# Designing a helical minibinder against adenosylmethionine decarboxylase

The binder covered one face of a β-sheet, along with neighbouring loops, on adenosylmethionine decarboxylase from a Desulfurococcaceae archaeon. This surface mixed hydrophobic side chains with histidines and charged groups. Every structure and binding outcome described here was computed rather than measured.

Target sequence: MGEDRVVGKHVFGELYGISDTQPDKLRELLLRAAEVANMHVVDSMVYDRGTVYGAVVLVEESHLAIHVFRGFSYALLDIYTCGDKSTPEEAYEYVVRELKPARYTRSYVDRSSA

Starting binder, 66 residues: PPSLKAYVPEVELELILELLERLLRNGGSLEEVEFYLENLYRMFEEYGVSPPEPDPRFRRFIEEKQ

The two are predicted to dock like this:
């Protein structure tokens, strides 16, 4: 990371038609998603604010997060990486396969200087 | 729902700041923290939401660099 060029890959989207679950299970899910995508986990935590709950996993130089809206069958999934070797799309699709939404969106943004 | 999306960047920032404070206590560098914060604030731009004012938990580190 000593170069001027920043490599940032952001895969994000919405998951529809999912069931409510427990925040700790979401954290475990994101930890496995990070492993699938060759991301190195630094730390993690969960939260529950009643209407919205979820987990965040800190990986080297970025993070993964999921936010589930209780009772709305709806989640936002956010995967941001700075490594050129990581594959955030693989982590995204792993989460989709595990949560089995009725439908989902996926957007990709490459924030590299190129 | 669109209004729910605006809530997400604020929650993510709050949680990441807690993790970054933990990183510093465990021997992480200020350079690492600044890098995470830069990436996180770019997320606000992607969501079309104005970033909040800098978190006071990290204000002392800014002052120490001056």
């Amino acid at each position: 990371m000593g170069e001027d060029r920043v490599v940032g890959k952001h895969v994000f989207g919405e998951l529809y038609g999912i069931s409510d679950t427990q925040p700790d299970k979401l954290r475990e899910l994101l930890l496995r998603a990070a492993e699938v995508a060759n991301m190195h986990v630094v730390d993690s935590m969960v939260y529950d604010r009643g209407t919205v709950y979820g987990a965040v996993v800190l990986v080297e130089e970025s993070h993964l997060a999921i936010h589930v809206f209780r009772g709305f069958s709806y989640a936002l999934l956010d995967i941001y990486t700075c490594g050129d070797k990581s594959t955030p799309e693989e982590a995204y699709e792993y989460v989709v396969r595990e949560l089995k939404p009725a439908r989902y969106t996926r957007s990709y943004v490459d924030r590299s200087s190129a | 729902p669109p209004s729910l999306k605006a809530y997400v960047p604020e929650v993510e920032l709050e949680l990441i700041l807690e993790l970054l404070e933990r990183l510093l206590r465990n021997g992480g560098s200020l350079e690492e923290v600044e890098f995470y914060l830069e990436n996180l604030y770019r997320m606000f731009e992607e969501y079309g939401v104005s970033p909040p004012e800098p978190d006071p938990r990290f204000r002392r580190f800014i002052e120490e660099k001056q």

Helix 1 of the binder lay across the sheet, while helix 2 reached the loops around target E61 and R111. Each variant was built on, and compared with, the current lead, meaning the best design up to that point. Target residues are labelled as such, and all others belong to the binder.

## The helix 1 face and its neighbours

The first variant was L4P+V8A+V11I+E12Q. L4 had touched target F69, V8 target H67, F69 and L76, and V11 target Y47. E12 had hydrogen-bonded to target H63 and H67, close to the like charge of target D78. Here the mutations kept predicted binding steady, and the starting design remained the lead.

Q12 added a hydrogen bond to target D78 and P4 reached target Y74, while I11 stayed on target Y47 and the small A8 retained only target H67. Gains and losses may have cancelled.

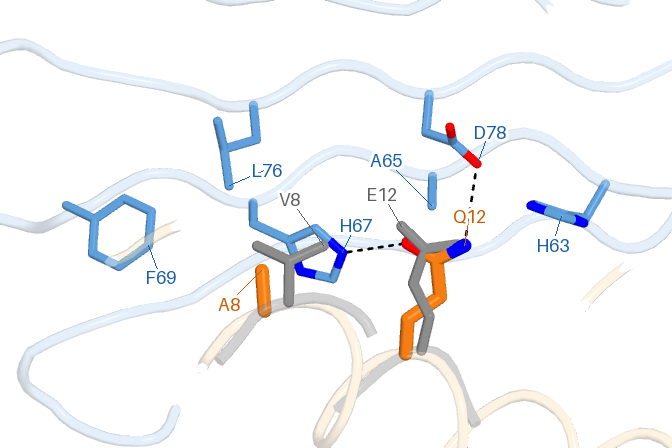
E12Q and V8A near target H63, H67, F69 and D78, with old side chains gray, new ones orange and target residues blue. Throughout, dashed lines are the polar contacts of just the one model drawn; the text goes by what most predictions agree on, which may be fewer bonds.

In L15K+N39D, the leucine had rested on target M45, Y47 and V56, and the asparagine had hydrogen-bonded to the backbone of target E61. When the pair was tried, binding dropped sharply, per the model, and it was discarded.

The variant could not be placed reliably on the target. A charge in a hydrophobic patch was a plausible cause, though aspartate also lacked the amide's hydrogen-bond donor.

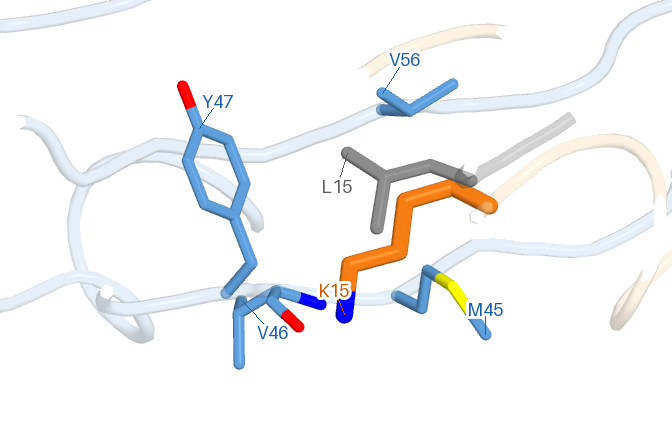
L15K overlaid on the lead's pose, beside target M45, Y47 and V56.

L19I+M43S changed a leucine lying against target D43, S44, M45 and L58, and a helix 2 methionine that grazed target D78. Model output showed severely impaired binding, so the lead stood.

No dependable binding arrangement emerged. Isoleucine, which branches next to the backbone, may have fitted this helical site poorly, but its effect was not separated from that of M43S.

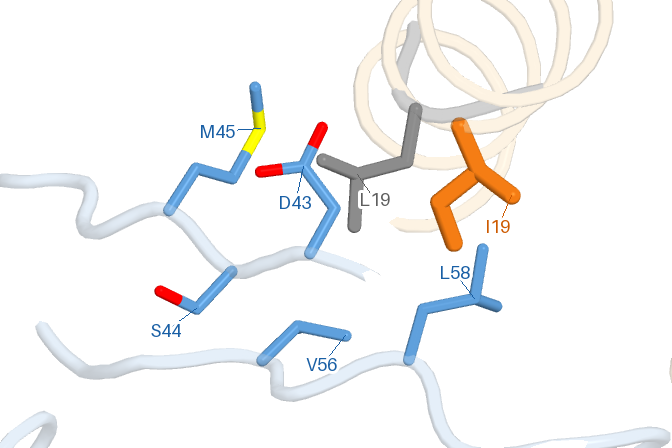
L19I overlaid on the lead's pose, with target D43, S44, M45 and L58.

L15F+E45V altered the leucine on target M45, Y47 and V56, plus a glutamate that brushed target R111. Here predicted binding stayed level, and neither mutation was kept.

F15 held target M45 and Y47 and exchanged target V56 for R49, while helix 2 lost its hydrogen bonds to target E61. The patch apparently had room for a larger uncharged side chain.

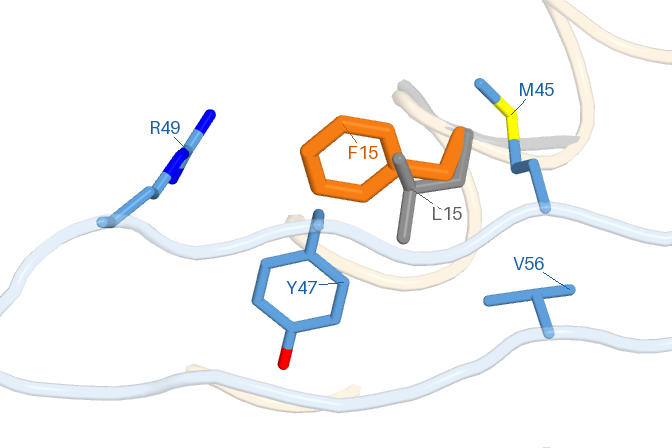
L15F among target M45, Y47, R49 and V56.

E14F+L19P+L20F+R22N fell entirely within helix 1. E14 and R22 had formed salt bridges with target R49 and D43, respectively. L19 had covered the strand around target S44, and L20 had skimmed target L58. With this set, binding fell steeply, per the model, and the lead was unchanged.

The prediction gave no trustworthy placement. Proline probably disrupted the middle of the helix, and removing the salt bridges may have added to the cost.

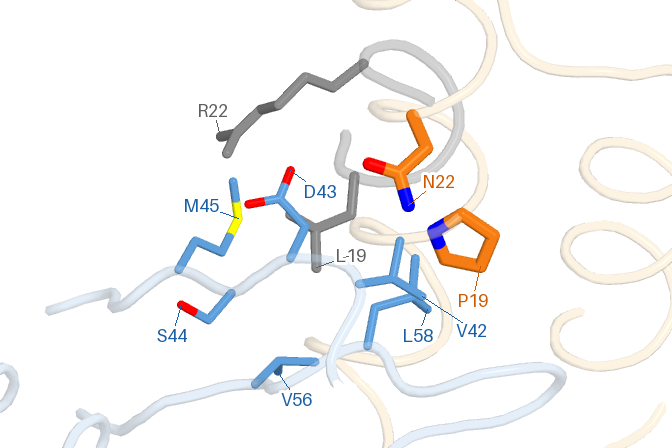
L19P and R22N overlaid on the lead's pose, near target D43, M45 and L58.

## The edges of the interface

Y7E+R42N replaced a tyrosine that hydrogen-bonded to target R49 and touched target V52, and an arginine lying against the similarly charged target R111. Model output indicated essentially unaltered binding, and the pair was left behind.

E7 made no lasting contact, whereas N42 still touched target R111. Relief of repulsion may have offset the lost tyrosine contacts, or neither mattered much.

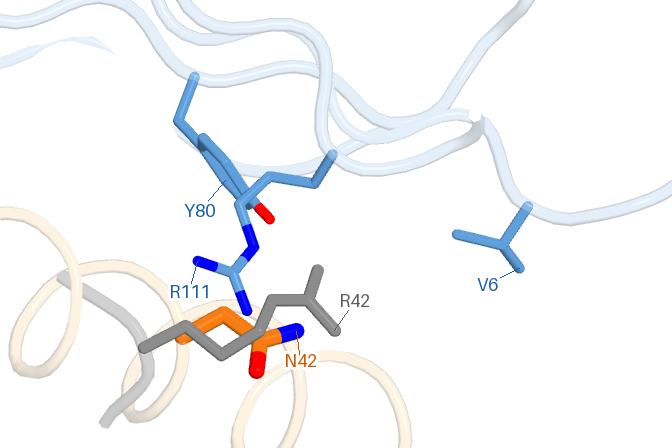
R42N beside target V6, Y80 and R111.

In P1E+E46M, the terminal proline had touched target Y74, while E46 had a hydrogen bond to target H10 and a salt bridge to target R111. Here the mutations left modelled binding about the same and were not adopted.

Position 1 lost its contact, and M46 lay against target H10 and V109. Nonpolar contact may have substituted for the polar bonds.

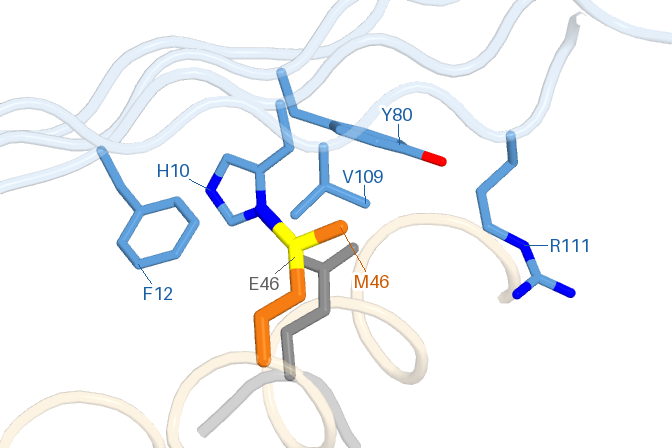
E46M near target H10, V109 and R111.

## The middle of the sheet

V8M+E18N changed the valine on target H67, F69 and L76 and a glutamate on target M45. When it was tried, binding held steady, per the model, so the starting design still led.

M8 kept target H67 and L76 but lost target F69, and N18 stayed on target M45. Extra length at position 8 seemed to offer little.

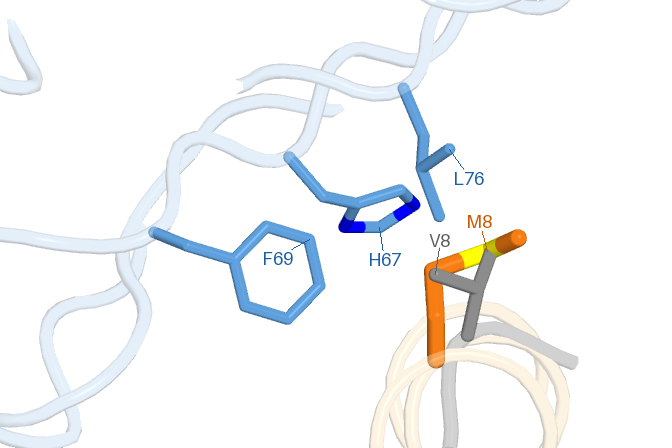
V8M with target H67, F69 and L76.

E14D+Y47W shortened the binder's acidic partner for target R49 and enlarged the binder's own Y47, which had only grazed target D78. Model output showed improved binding, and this variant became the current lead.

D14 preserved the salt bridge, W47 settled against target F12 and D78, and nearby M43 gained target H10 and H63. The longer reach of tryptophan across the sheet was a likely contributor, although neither mutation was tested alone.

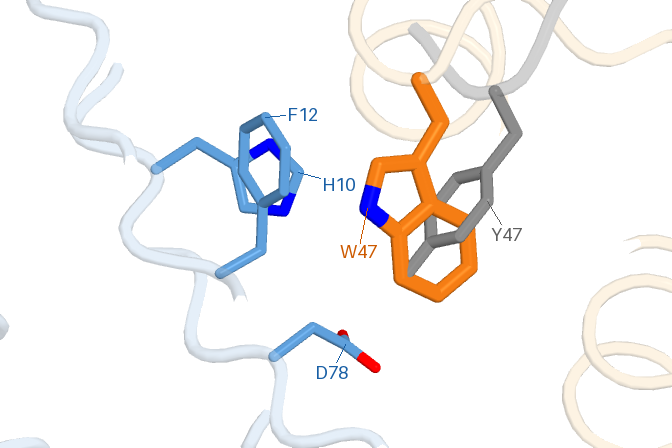
Binder Y47W beside target H10, F12 and D78.

L4P+V11I revisited two earlier mutations. In the lead, L4 touched target F69, and V11 touched target Y47 and R49. Here the pair raised predicted binding and was carried forward.

P4 met target F69, Y74 and L76, and I11 rested on target Y47. Y7 also gained target F69, and W47 gained target L76. Proline is readily accommodated at the start of a helix, and the pair may have seated this end more snugly. Their earlier neutral result, alongside other mutations, suggested that context mattered.

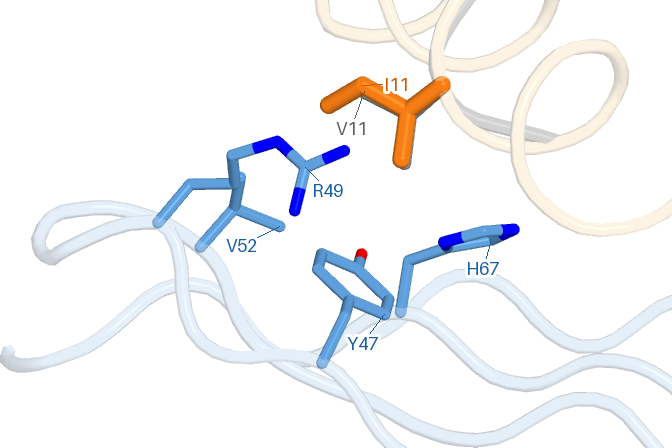
V11I among target Y47, R49, V52 and H67.

Next came K5L+E12A+L15N+I16M. K5 had no stable contact in this lead, E12 hydrogen-bonded to target H63 and H67, L15 covered target M45, Y47 and V56, and I16 touched target V56 and H63. With these mutations, binding was about level, per the model, and the lead was retained.

Neither L5 nor A12 engaged the target, but N15 kept the leucine's partners and M16 touched target L58 and H63. Losing the glutamate's hydrogen bonds may have been balanced by removing its charge from beside target D78.

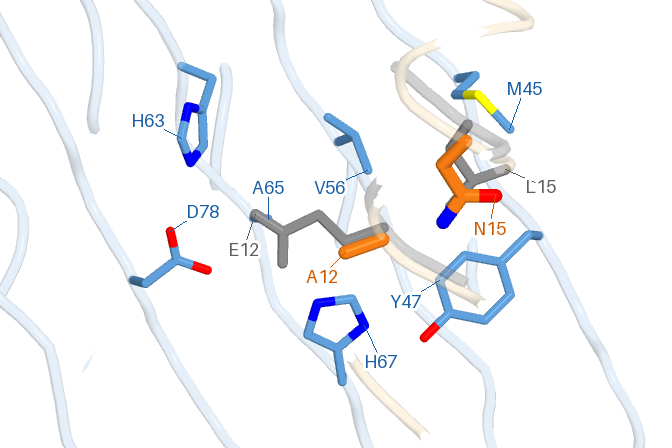
L15N and E12A near target M45, Y47, H63, H67 and D78.

## Helix 2 and the polar part of the sheet

E38R+L40A+M43S+E46D lay along helix 2. E38 had no regular partner, L40 brushed target H63, and M43 touched target H10, H63, D78 and Y80. E46 bonded to target H10 and R111 and touched target V109. Model output showed stronger binding, and all four mutations entered the lead.

D46 kept the glutamate's interactions and added packing against target H10 and F12. S43 touched target Y80, while R38 and A40 remained largely uninvolved. Shorter side chains may have let the helix sit closer to the sheet, but no single mutation could be credited.

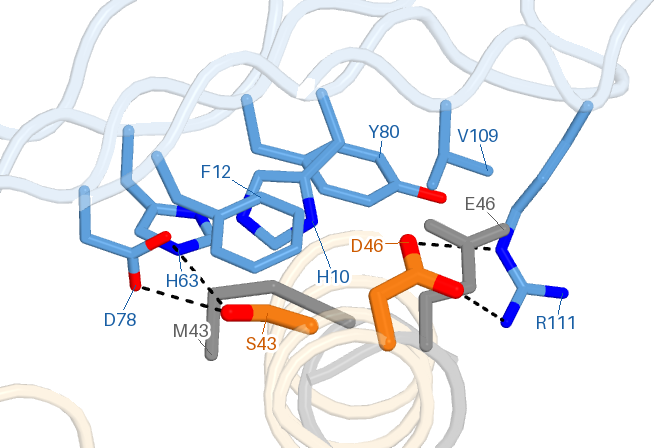
E46D and M43S with target H10, F12, Y80, V109 and R111.

In P9L+E12Q+R42H, the proline had made no consistent contact. E12 had hydrogen-bonded to target H67 near the acidic target D78, and R42 had lain against target Y80 and the basic target R111. Here the mutations increased predicted binding, giving a new lead.

Q12 hydrogen-bonded to both target H67 and D78, H42 hydrogen-bonded to target Y80, and L9 stayed off the target. Replacing both like-charge pairings with hydrogen bonds plausibly helped, as might removing a proline from helix 1. Earlier variants that neutralised just one of these charges had shown no net gain.

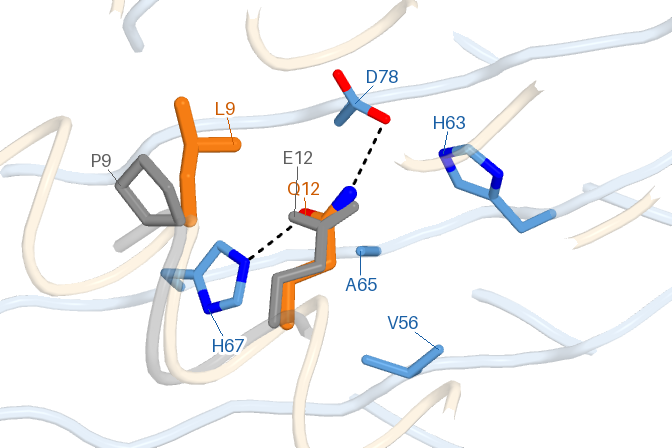
E12Q and P9L, shown with target H63, A65, H67 and D78.

V8A+E18K+N39D+W47Q involved both helices. V8 had touched target V52, H67, F69 and L76, E18 had touched target M45, and N39 had hydrogen-bonded to target S62. W47 had covered target F12, G13, E14 and L76 and hydrogen-bonded to target D78. When the set was tried, binding held steady, per the model, and it was not carried forward.

K18 and D39 preserved their predecessors' contacts, A8 kept only target H67, and Q47 kept target F12 and the bond to target D78. New interactions, including D14 with target R49 and H42 with target R111, may have compensated for the reduced packing.

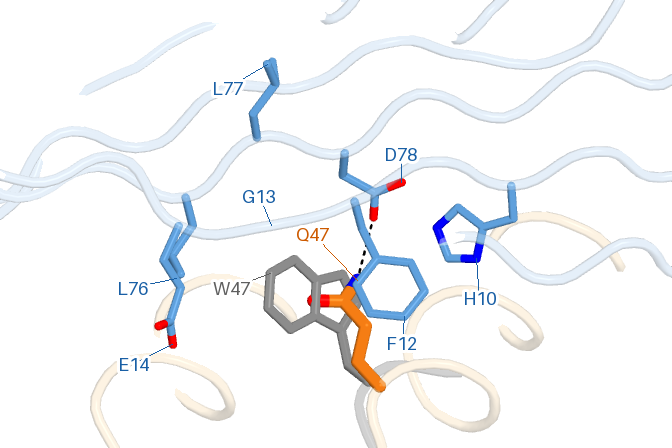
W47Q near target F12, G13, E14, L76 and D78.

## The target loop around E61

E32R+K65N changed residues in helices 2 and 3, neither of which had a stable target contact. Model output indicated much the same binding, and the lead stood.

R32 formed a hydrogen bond to the backbone of target E60, while N65 remained unengaged. A peripheral bond that competes with water may have been worth little.

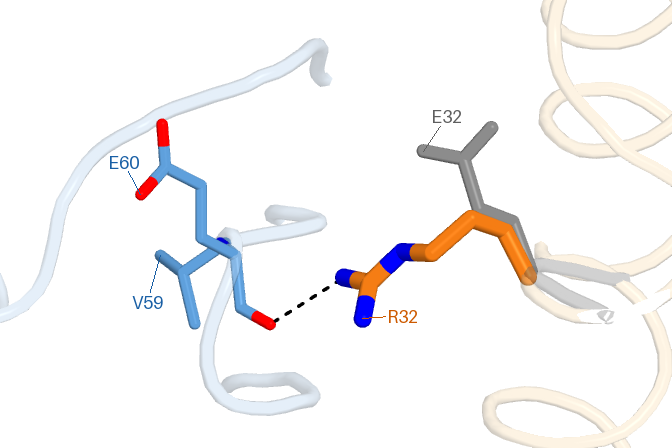
E32R beside target V59 and E60.

In I16F+L20V+F35L+Y36L, I16 had touched target V56 and L58, and L20 had skimmed target L58. F35 had rested on target E61, S62 and C82, while Y36 had touched target L58 and S62 and hydrogen-bonded to the backbone of target V59. Here the mutations greatly lowered predicted binding and were rejected.

F16 shifted to target L58 and H63, V20 made no lasting contact, and L35 retained only target E61. L36 still met the loop but lacked the tyrosine's hydrogen bond, and N39 lost its bond to target S62. A looser hold on the loop, crowding at position 16, or both could have been responsible.

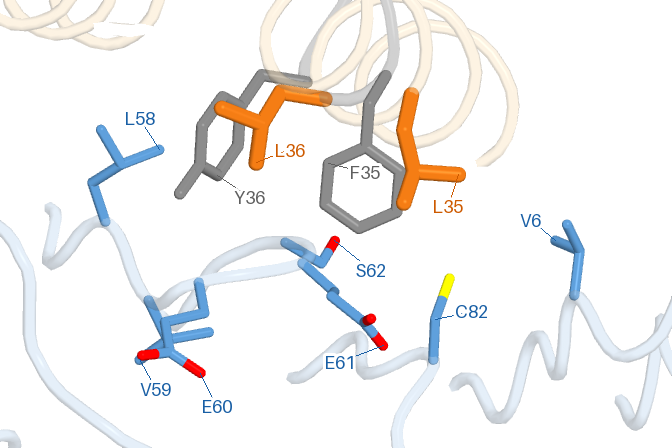
Y36L and F35L with target L58, V59, E61, S62 and C82.

## The whole interface

The best design was the lead produced by P9L+E12Q+R42H, which also carried E14D+Y47W, L4P+V11I and E38R+L40A+M43S+E46D. Its predicted binding was far better than that of the starting design, and its interface was modelled with confidence.

Final sequence: PPSPKAYVLEIQLDLILELLERLLRNGGSLEEVEFYLRNAYHSFEDWGVSPPEPDPRFRRFIEEKQ

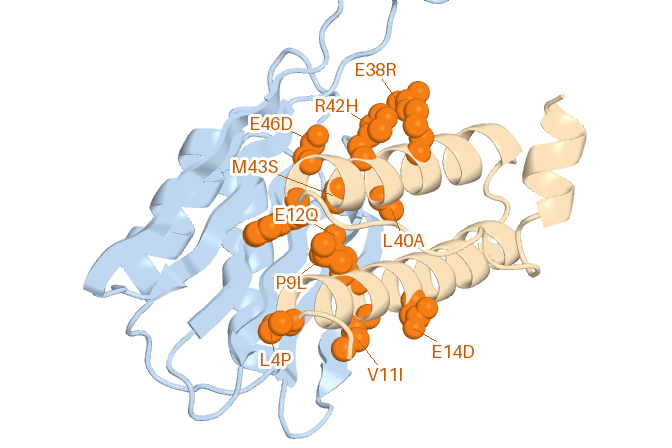
The final complex, with the target pale blue, the binder pale orange and side chains that differ from the start as orange spheres.

The predictions favoured a mostly hydrophobic helix 1 face, with P4, V8, I11, L15, I16 and L19 running from target F69 to target M45 and L58. Within that face, a neutral amide at position 12 suited target H67 and D78, and farther along, R22 paired with target D43. On helix 2, they favoured aromatic F35 and Y36 at the loop, hydrogen-bonding groups at 39 and 42, a small polar residue at 43, and a short acid at 46 for target H10 and R111. Position 47 appeared to need enough reach for target F12 and D78, which tryptophan supplied and glutamine also managed.

The predictions argued against lysine at 15, isoleucine or proline at 19, and replacing the aromatics at 35 and 36 while enlarging position 16. Because every variant combined mutations, each of these preferences remained an inference about side chains acting together.